The target is a DUF4878 domain-containing protein from Cardiobacterium.

Target sequence: MKKHLFPLIAALAFPLAHAADSALDAARLFFEAVRDQQGAAAVAQLAIPADQRDAFQKMIDNGDITRIFAEHGGIERFSIDETGVKDTQHQLVRVTVHSKDGNSAPFGDILIIHTDDRGWLVDARSF

Starting minibinder: MEEFNFDKNIIRFVIAFLIAEIFFSEEEDEDEDELAEKIRKILKELYKPFQKEKEEYIKKVFFN

The two are predicted to dock like this:
């Protein structure tokens, strides 16, 4: 029973928002968190103004995105592909959504940006 | 709660997923009712200025 450690470590150790090592990893982590309704994990991978963070997190936690695909059994996975458009601080990636019923469609091209303090993040301005 | 202010970033995110789902529906619901078709058209029109703004932002990042 490690009660005196878990509350404090859980509050600090849940930087499940690890700095992503690549733009593709950052995109993958973000969209998987969206699929899995893990709003805190999604926001941790997201560059968005601080005053929008809670609303975005709540939208994901409430299943507002995954509910769009309910007639298709939900979201199965995302494909993240390089576009080749990049520099040292920015990379454009292409995202495809795949539903559990076997359908797929483009979500679009998304900018992933490198930040000094949080590594690679999805740039909300590119949605 | 009285803050009913959707930010453009959040709105664009939601619309992009709604548009993606429309690609699914057009394939499956060939004979869908008129209301669904009208809603689909409205969403596509709403997205056009957002898509243009997104494209200009990305261009500025890489192209200046």
């Amino acid at each position: 029973m490690k009660k005196h450690l878990f509350p404090l470590i859980a509050a600090l150790a849940f930087p499940l928002a690890h700095a992503a090592d690549s733009a593709l990893d950052a995109a993958r982590l973000f969209f998987e968190a969206v699929r899995d309704q893990q709003g805190a994990a999604a926001v941790a991978q997201l560059a968005i103004p601080a005053d929008q963070r809670d609303a975005f997190q709540k939208m994901i936690d409430n299943g507002d995105i995954t509910r769009i695909f309910a007639e298709h059994g939900g979201i199965e996975r995302f494909s993240i592909d390089e576009t080749g458009v990049k520099d040292t601080q920015h990379q454009l990636v292409r995202v495809t959504v795949h539903s559990k019923d076997g359908n797929s469609a483009p979500f679009g091209d998304i900018l992933i940006i490198h930040t000094d303090d949080r590594g690679w993040l999805v740039d909300a301005r590119s949605f | 709660m009285e803050e009913f202010n959707f930010d453009k970033n959040i709105i664009r995110f939601v619309i992009a997923f709604l548009i993606a789902e429309i690609f699914f529906s057009e394939e499956e619901d060939e004979d869908e009712d008129e209301l669904a078709e009208k809603i689909r058209k409205i969403l596509k029109e709403l997205y056009k200025p957002f898509q243009k703004e997104k494209e200009e932002y990305i261009k500025k990042v890489f192209f200046n």

All structures and binding outcomes here are computed predictions, not measurements.

Step 1 tries E21R+F62L on the starting design, which is the first reference. Binder Glu21 lies against target Ile68 and Phe69, hydrogen-bonds to His72 and sits near the like-charged Glu71. Binder Phe62 covers target Val85, Lys86, His90, Gln91 and Leu111. Predicted binding is about the same, so the reference stays. Arg21 forms a salt bridge with Glu71, while the smaller Leu62 keeps only His90 and Leu111. A gain may offset a loss, or neither may matter much.

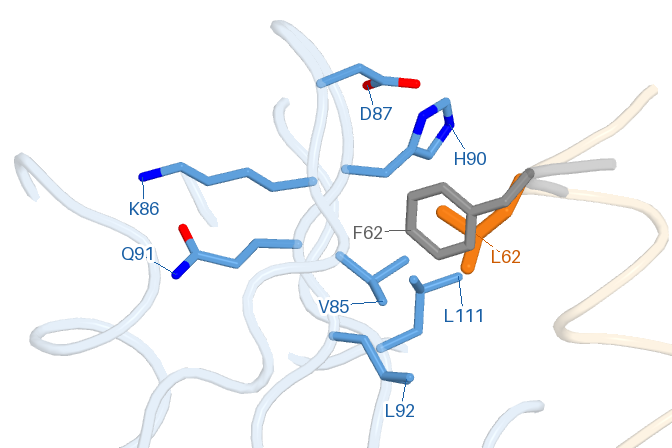
F62L, with the old side chain in gray, the new one in orange and target residues, including Val85, His90 and Leu111, in blue. Here and below, any dashes link polar atoms that lie close in one sampled model; the text goes by what most predictions agree on, which may be fewer bonds.

Step 2 is D7T+R12Y. Asp7, in a binder loop, hydrogen-bonds to target Gln52, and Arg12, in the first helix, bonds to the backbone of target Arg125 and Phe127. The pair is predicted to bind worse and is dropped. Thr7 only grazes Gln52, binder Asn9 loses its own bond to that residue, and Tyr12 touches Phe127 without the backbone bonds. Lost polar contacts could be responsible, but neither substitution is isolated.

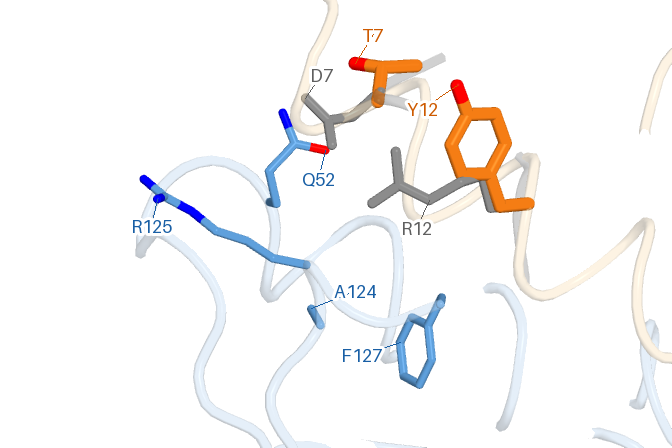
R12Y and D7T near target Gln52, Arg125 and Phe127.

Step 3 makes V61Y in the binder's second helix, where valine rests on target His90 and Leu111. The model predicts worse binding. Tyr61 reaches the same residues, while binder Tyr57 loses contact with Leu111. The large ring probably disturbs its neighbor without finding any new surface of its own.

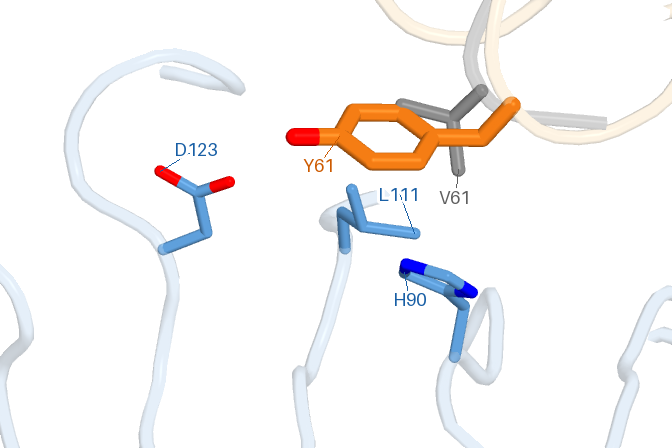
V61Y beside target His90 and Leu111.

Step 4 combines F24L+K54E. Binder Phe24 sits among target Phe69, His72, Ser99 and Asn103 to Ala105, while binder Lys54 hydrogen-bonds to the backbone of target Asp109 and Ser126. This design is also predicted to bind worse. Leu24 retains all its partners except Ser99, but Glu54 has no lasting contact. The charge reversal is the likelier cause, since a carboxylate cannot donate hydrogen bonds to backbone carbonyls as lysine can.

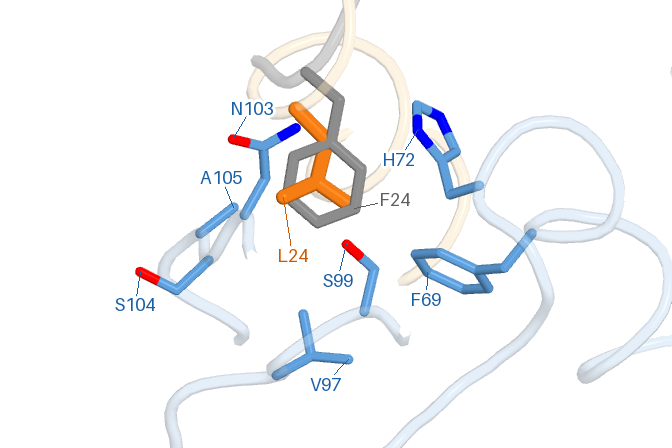
F24L among target Phe69, His72, Ser99 and Asn103.

Step 5, F17V, changes a first-helix residue that nestles against target Phe31, Ile65, Phe69, Phe78 and Phe107. There is little change in predicted binding, and the substitution is not kept. Val17 no longer reaches Phe31 or Phe78, but holds the others and adds Ile68. This greasy patch apparently accepts a much smaller hydrophobic side chain.

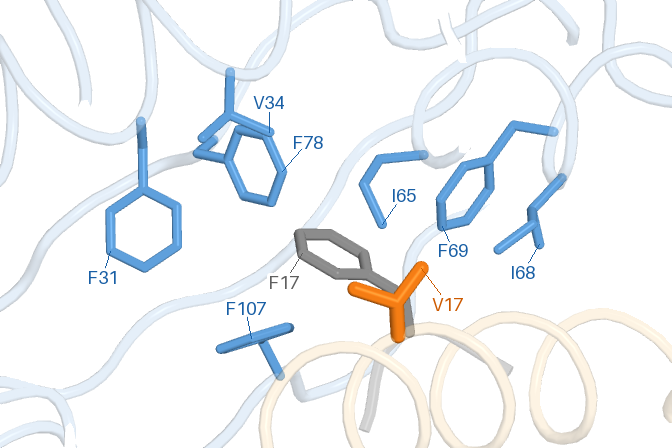
F17V with target Phe31, Ile65, Phe69, Phe78 and Phe107.

Step 6 tests D7H on its own, at the binder aspartate that bonds to target Gln52. The prediction is essentially unchanged. His7 still leans on Gln52 but makes no hydrogen bond, which suggests that this bond is dispensable and does not by itself explain step 2.

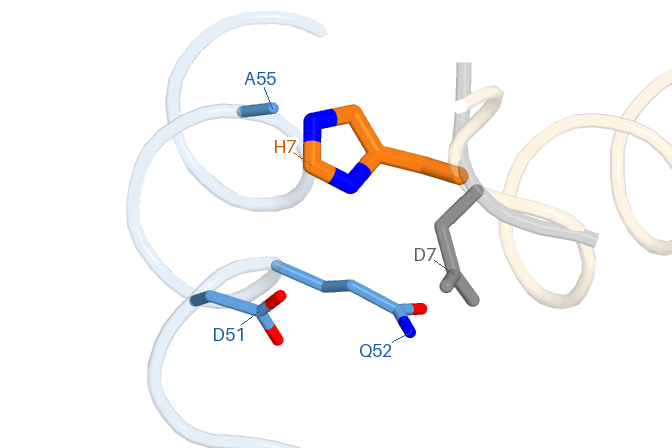
D7H next to target Gln52.

Step 7 is E28K. Glu28, late in the binder's first helix, hydrogen-bonds to target Asn103 and lies close to the negative Asp101. The variant is predicted to bind about as well as the reference. Lys28 merely brushes target His72 and forms no salt bridge with Asp101, so an opposite charge on paper does not become a pairing in the structure.

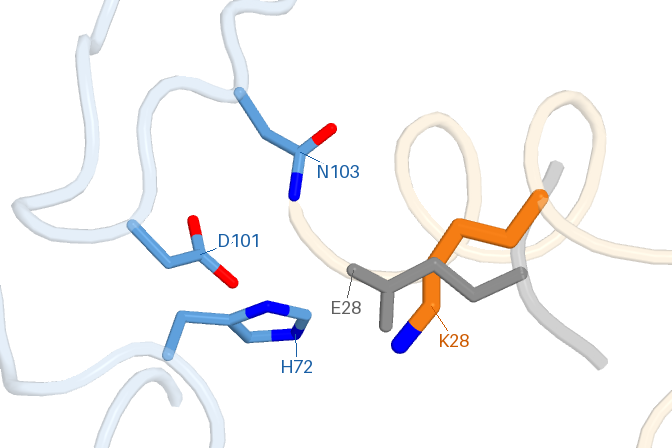
E28K near target His72, Asp101 and Asn103.

Step 8 puts F17I into the target's hydrophobic patch, where the binder's ring spans Phe31, Ile65, Phe69, Phe78 and Phe107. Predicted binding stays level. Ile17 misses Phe31, adds Ile68 and, unlike valine, still reaches Phe78. Nonpolar contact seems to count for more here than aromaticity.

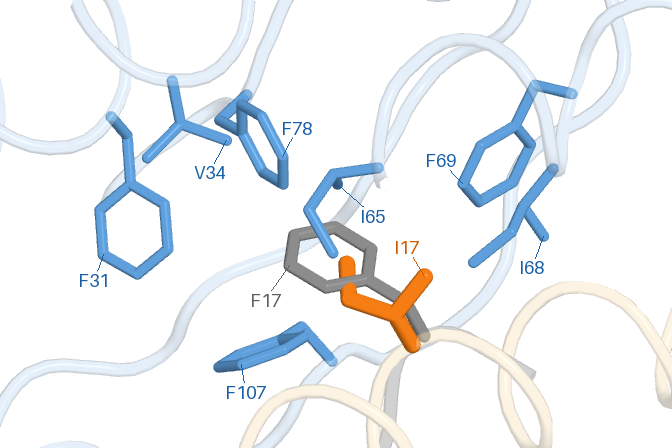
F17I with target Ile65, Ile68, Phe69, Phe78 and Phe107.

Step 9 tries E28L, replacing the binder glutamate that sits by target Asn103 and Asp101. No real difference is predicted. Leu28 finds no stable partner on the target, so either the hydrogen bond and the charge repulsion cancel or both are weak.

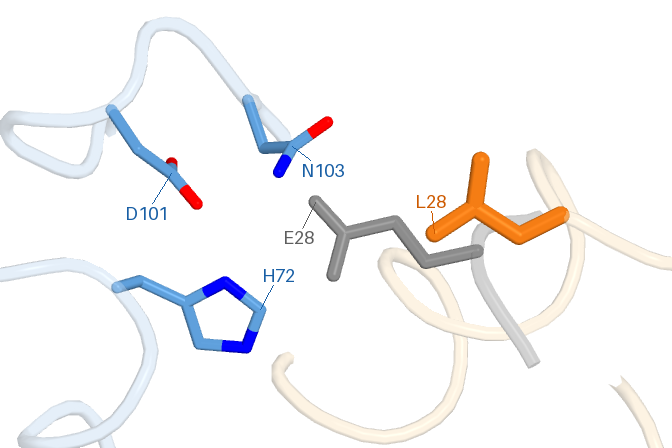
E28L with target Asp101 and Asn103 nearby.

Step 10 pairs K54N+V61S in the second helix. Binder Lys54 bonds to the backbone of target Asp109 and Ser126, and binder Val61 contacts target His90 and Leu111. Together they are predicted to bind worse. Asn54 trades the Asp109 bond for one to the Phe127 backbone, Ser61 hardly meets its partners, and binder Tyr57 again leaves Leu111. Either the missing positive charge or the thinner hydrophobic cover could explain it.

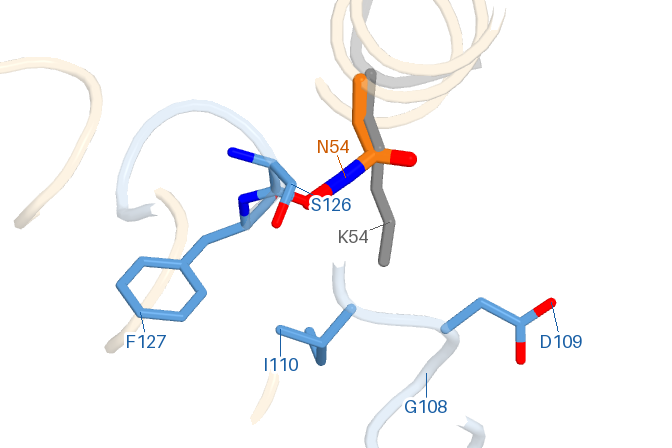
K54N beside target Asp109, Ser126 and Phe127.

Step 11 is E21L+F24Y. Binder Glu21 touches target Ile68, Phe69 and His72, and binder Phe24 lies between Phe69 and the stretch from Ser99 to Ala105. The predicted outcome is a tie. Tyr24 keeps the ring's contacts and adds hydrogen bonds to Ser99 and the Asn103 backbone, while Leu21 holds only Phe69. The new bonds may just repay the cost of taking a hydroxyl out of water, or balance the losses at position 21.

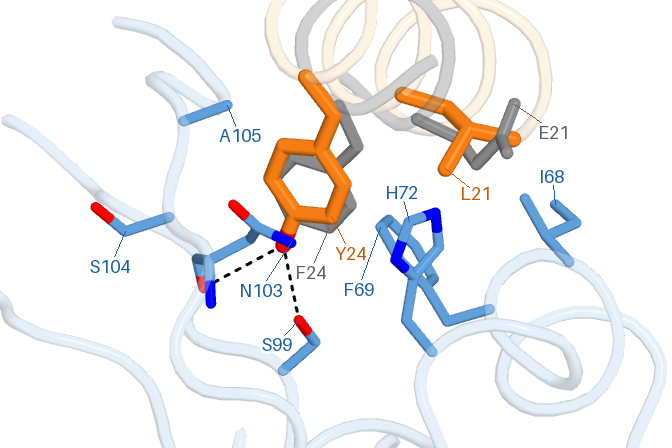
F24Y and E21L with target Phe69, His72, Ser99 and Asn103.

Step 12, E28D, shortens the binder side chain that bonds to target Asn103 while keeping its charge. Predicted binding holds steady. Asp28 makes no persistent contact. With lysine, leucine and aspartate all tolerated, this position looks peripheral.

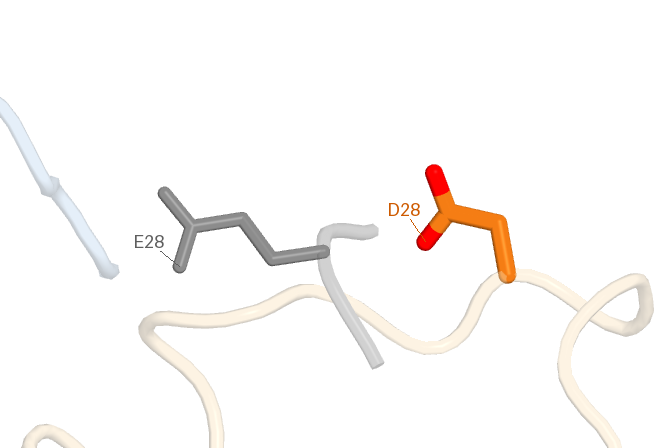
E28D, with the old binder laid onto the new pose and no target residue close enough to draw.

Step 13 brings R12Y+Y57W. Binder Arg12 bonds to the backbone of target Arg125 and Phe127, while binder Tyr57 lies on target Leu111, Asp123 and Arg125 and hydrogen-bonds to Asp123. The design is predicted to bind worse than the reference. Tyr12 again keeps only its contact with Phe127, and Trp57 loses Asp123 altogether. The missing hydroxyl is a plausible cause, though Tyr12 has now appeared in two weaker designs.

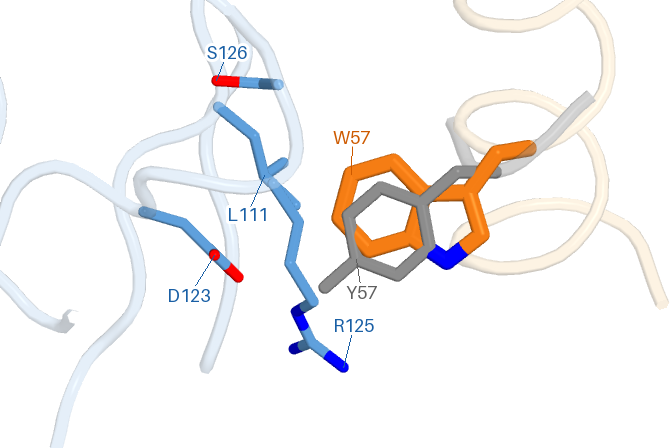
Y57W near target Leu111, Asp123 and Arg125.

Step 14 makes R12H+E28S, replacing the binder residues that bond to the target's C-terminal backbone and to its Asn103. Binding is predicted to be much the same. His12 touches Phe127 without hydrogen bonds, and Ser28 stays clear of the target. Since position 28 has been indifferent, the arginine's bonds appear unnecessary, and any trouble with Tyr12 may lie in its bulk.

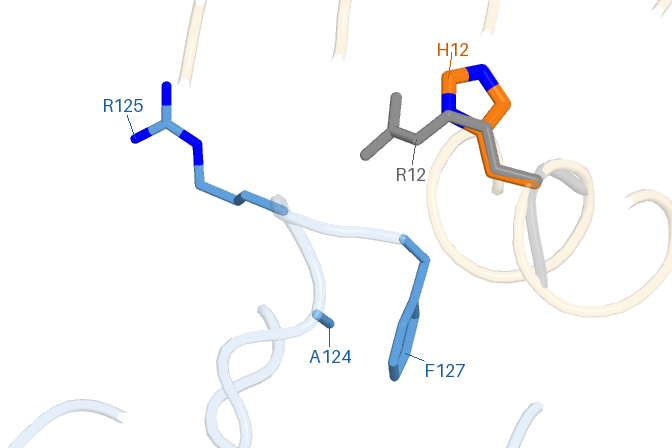
R12H beside target Arg125 and Phe127.

Step 15 is F17L+I58L. Binder Phe17 occupies the patch around target Phe69 and Phe107, and binder Ile58, in the second helix, touches only target Leu92. The result is on a par with the reference in predicted binding, so neither is kept. Leu17 gives up Phe31, while Leu58 extends to Leu111 as well as Leu92. The two effects may be small or may cancel.

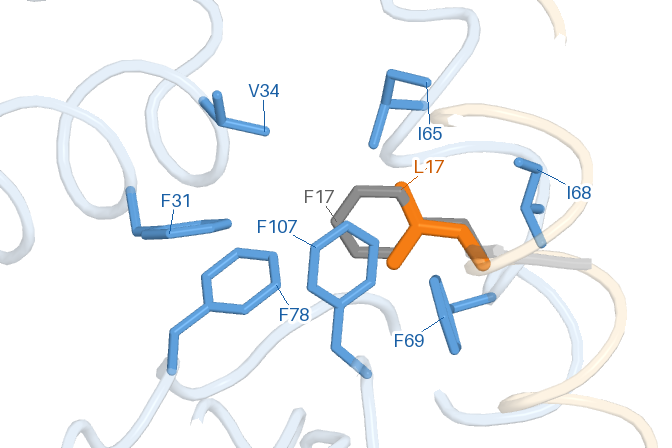
F17L among target Phe31, Ile65, Phe69, Phe78 and Phe107.

Step 16 combines R12V+I58L, changing the binder arginine that bonds to the backbone of target Arg125 and Phe127 and the isoleucine that meets target Leu92. This design is predicted to bind better and becomes the reference, with both substitutions carried forward. Val12 gives up the hydrogen bonds but stays against Phe127, and Leu58 again spans Leu92 and Leu111. Compact nonpolar side chains plausibly suit both spots. Neither can take sole credit, since Val12 is untested alone and Leu58 brought no gain alongside Leu17.

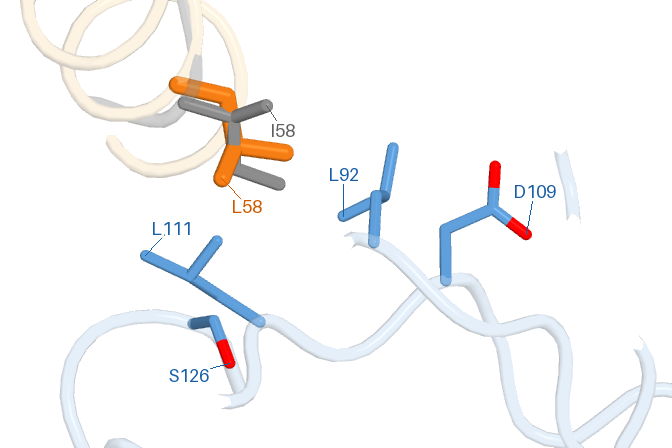
I58L with target Leu92 and Leu111.

Step 17 tries F6L, at a binder loop residue with no consistent target contact. Predicted binding matches that of the new reference, which stays. Leu6 does not engage the target either, as expected for a position outside the interface.

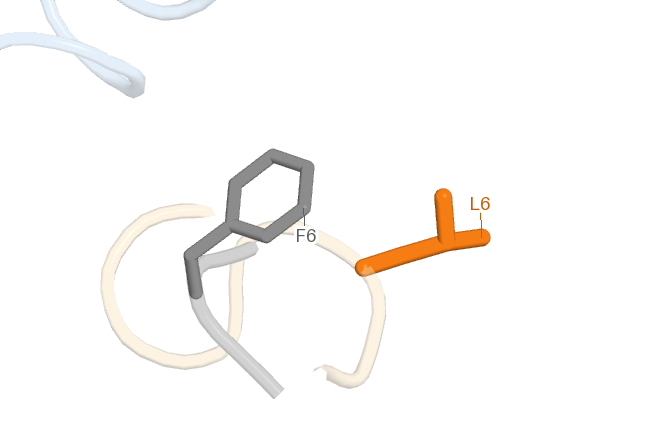
F6L, with no target residue near enough to be drawn.

Step 18 is F24I, at the binder ring that contacts target Phe69, His72, Ser99 and Asn103 to Ala105. It is predicted to bind better and is kept. Ile24 holds all of these except Ser99, and binder Glu28 recovers a hydrogen bond to Asn103. A smaller, branched side chain may fit more comfortably, but the contacts do not settle it, because Leu24 had the same partners in step 4. That similarity does add to the suspicion against Glu54.

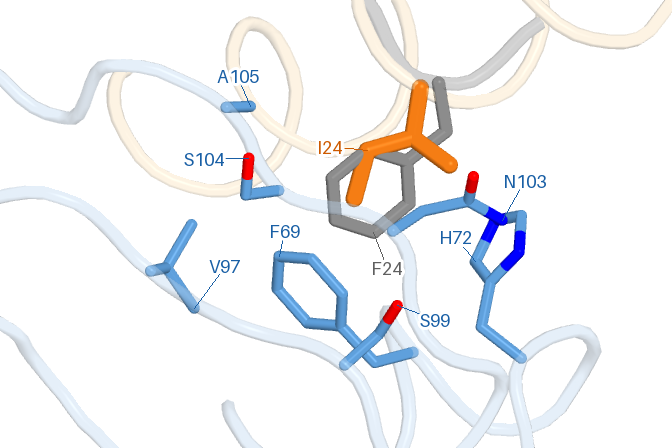
F24I among target Phe69, His72, Asn103 and Ala105.

The best design overall carries R12V+F24I+I58L. It is predicted to bind far better than the start, and its interface is modelled with confidence.

Final sequence: MEEFNFDKNIIVFVIAFLIAEIFISEEEDEDEDELAEKIRKILKELYKPFQKEKEEYLKKVFFN

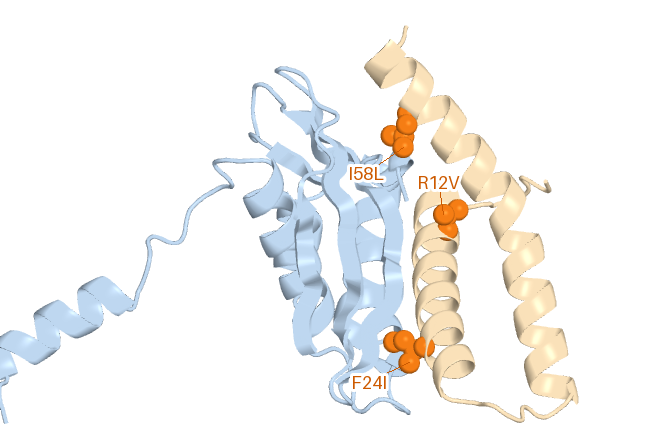
The final complex, with the target in pale blue, the binder in pale orange and the side chains that differ from the start as orange spheres.

The predictions favor a binder whose first helix presents a continuous hydrophobic face. Binder Phe13 sits centrally, against target Phe30, Val34, Phe56, Met59, Ile65, Phe107 and Phe127, supported by Ile10, Ala16, Leu18 and Phe23, though none of these was varied. Position 17 accepts phenylalanine, valine, isoleucine or leucine. Isoleucine is favored at 24, the only substitution to improve predicted binding by itself, and valine at 12 is favored in combination with leucine at 58.

On the second helix, the predictions favor nonpolar cover over target His90, Leu92 and Leu111 from binder Leu58, Val61 and Phe62. They also support keeping Lys54 for the backbone of target Asp109 and Ser126, and Tyr57 for target Asp123.

The clearest thing to avoid is tyrosine at binder position 61. Tyr12, Glu54, Asn54, Trp57, Ser61 and Thr7 are suspect too, though each appears only in paired substitutions. Binder positions 6 and 28 look permissive, and designs that add a salt bridge at 21 or hydrogen bonds at 24 show no net predicted gain. On this target, the gains come with well-fitted aliphatic side chains.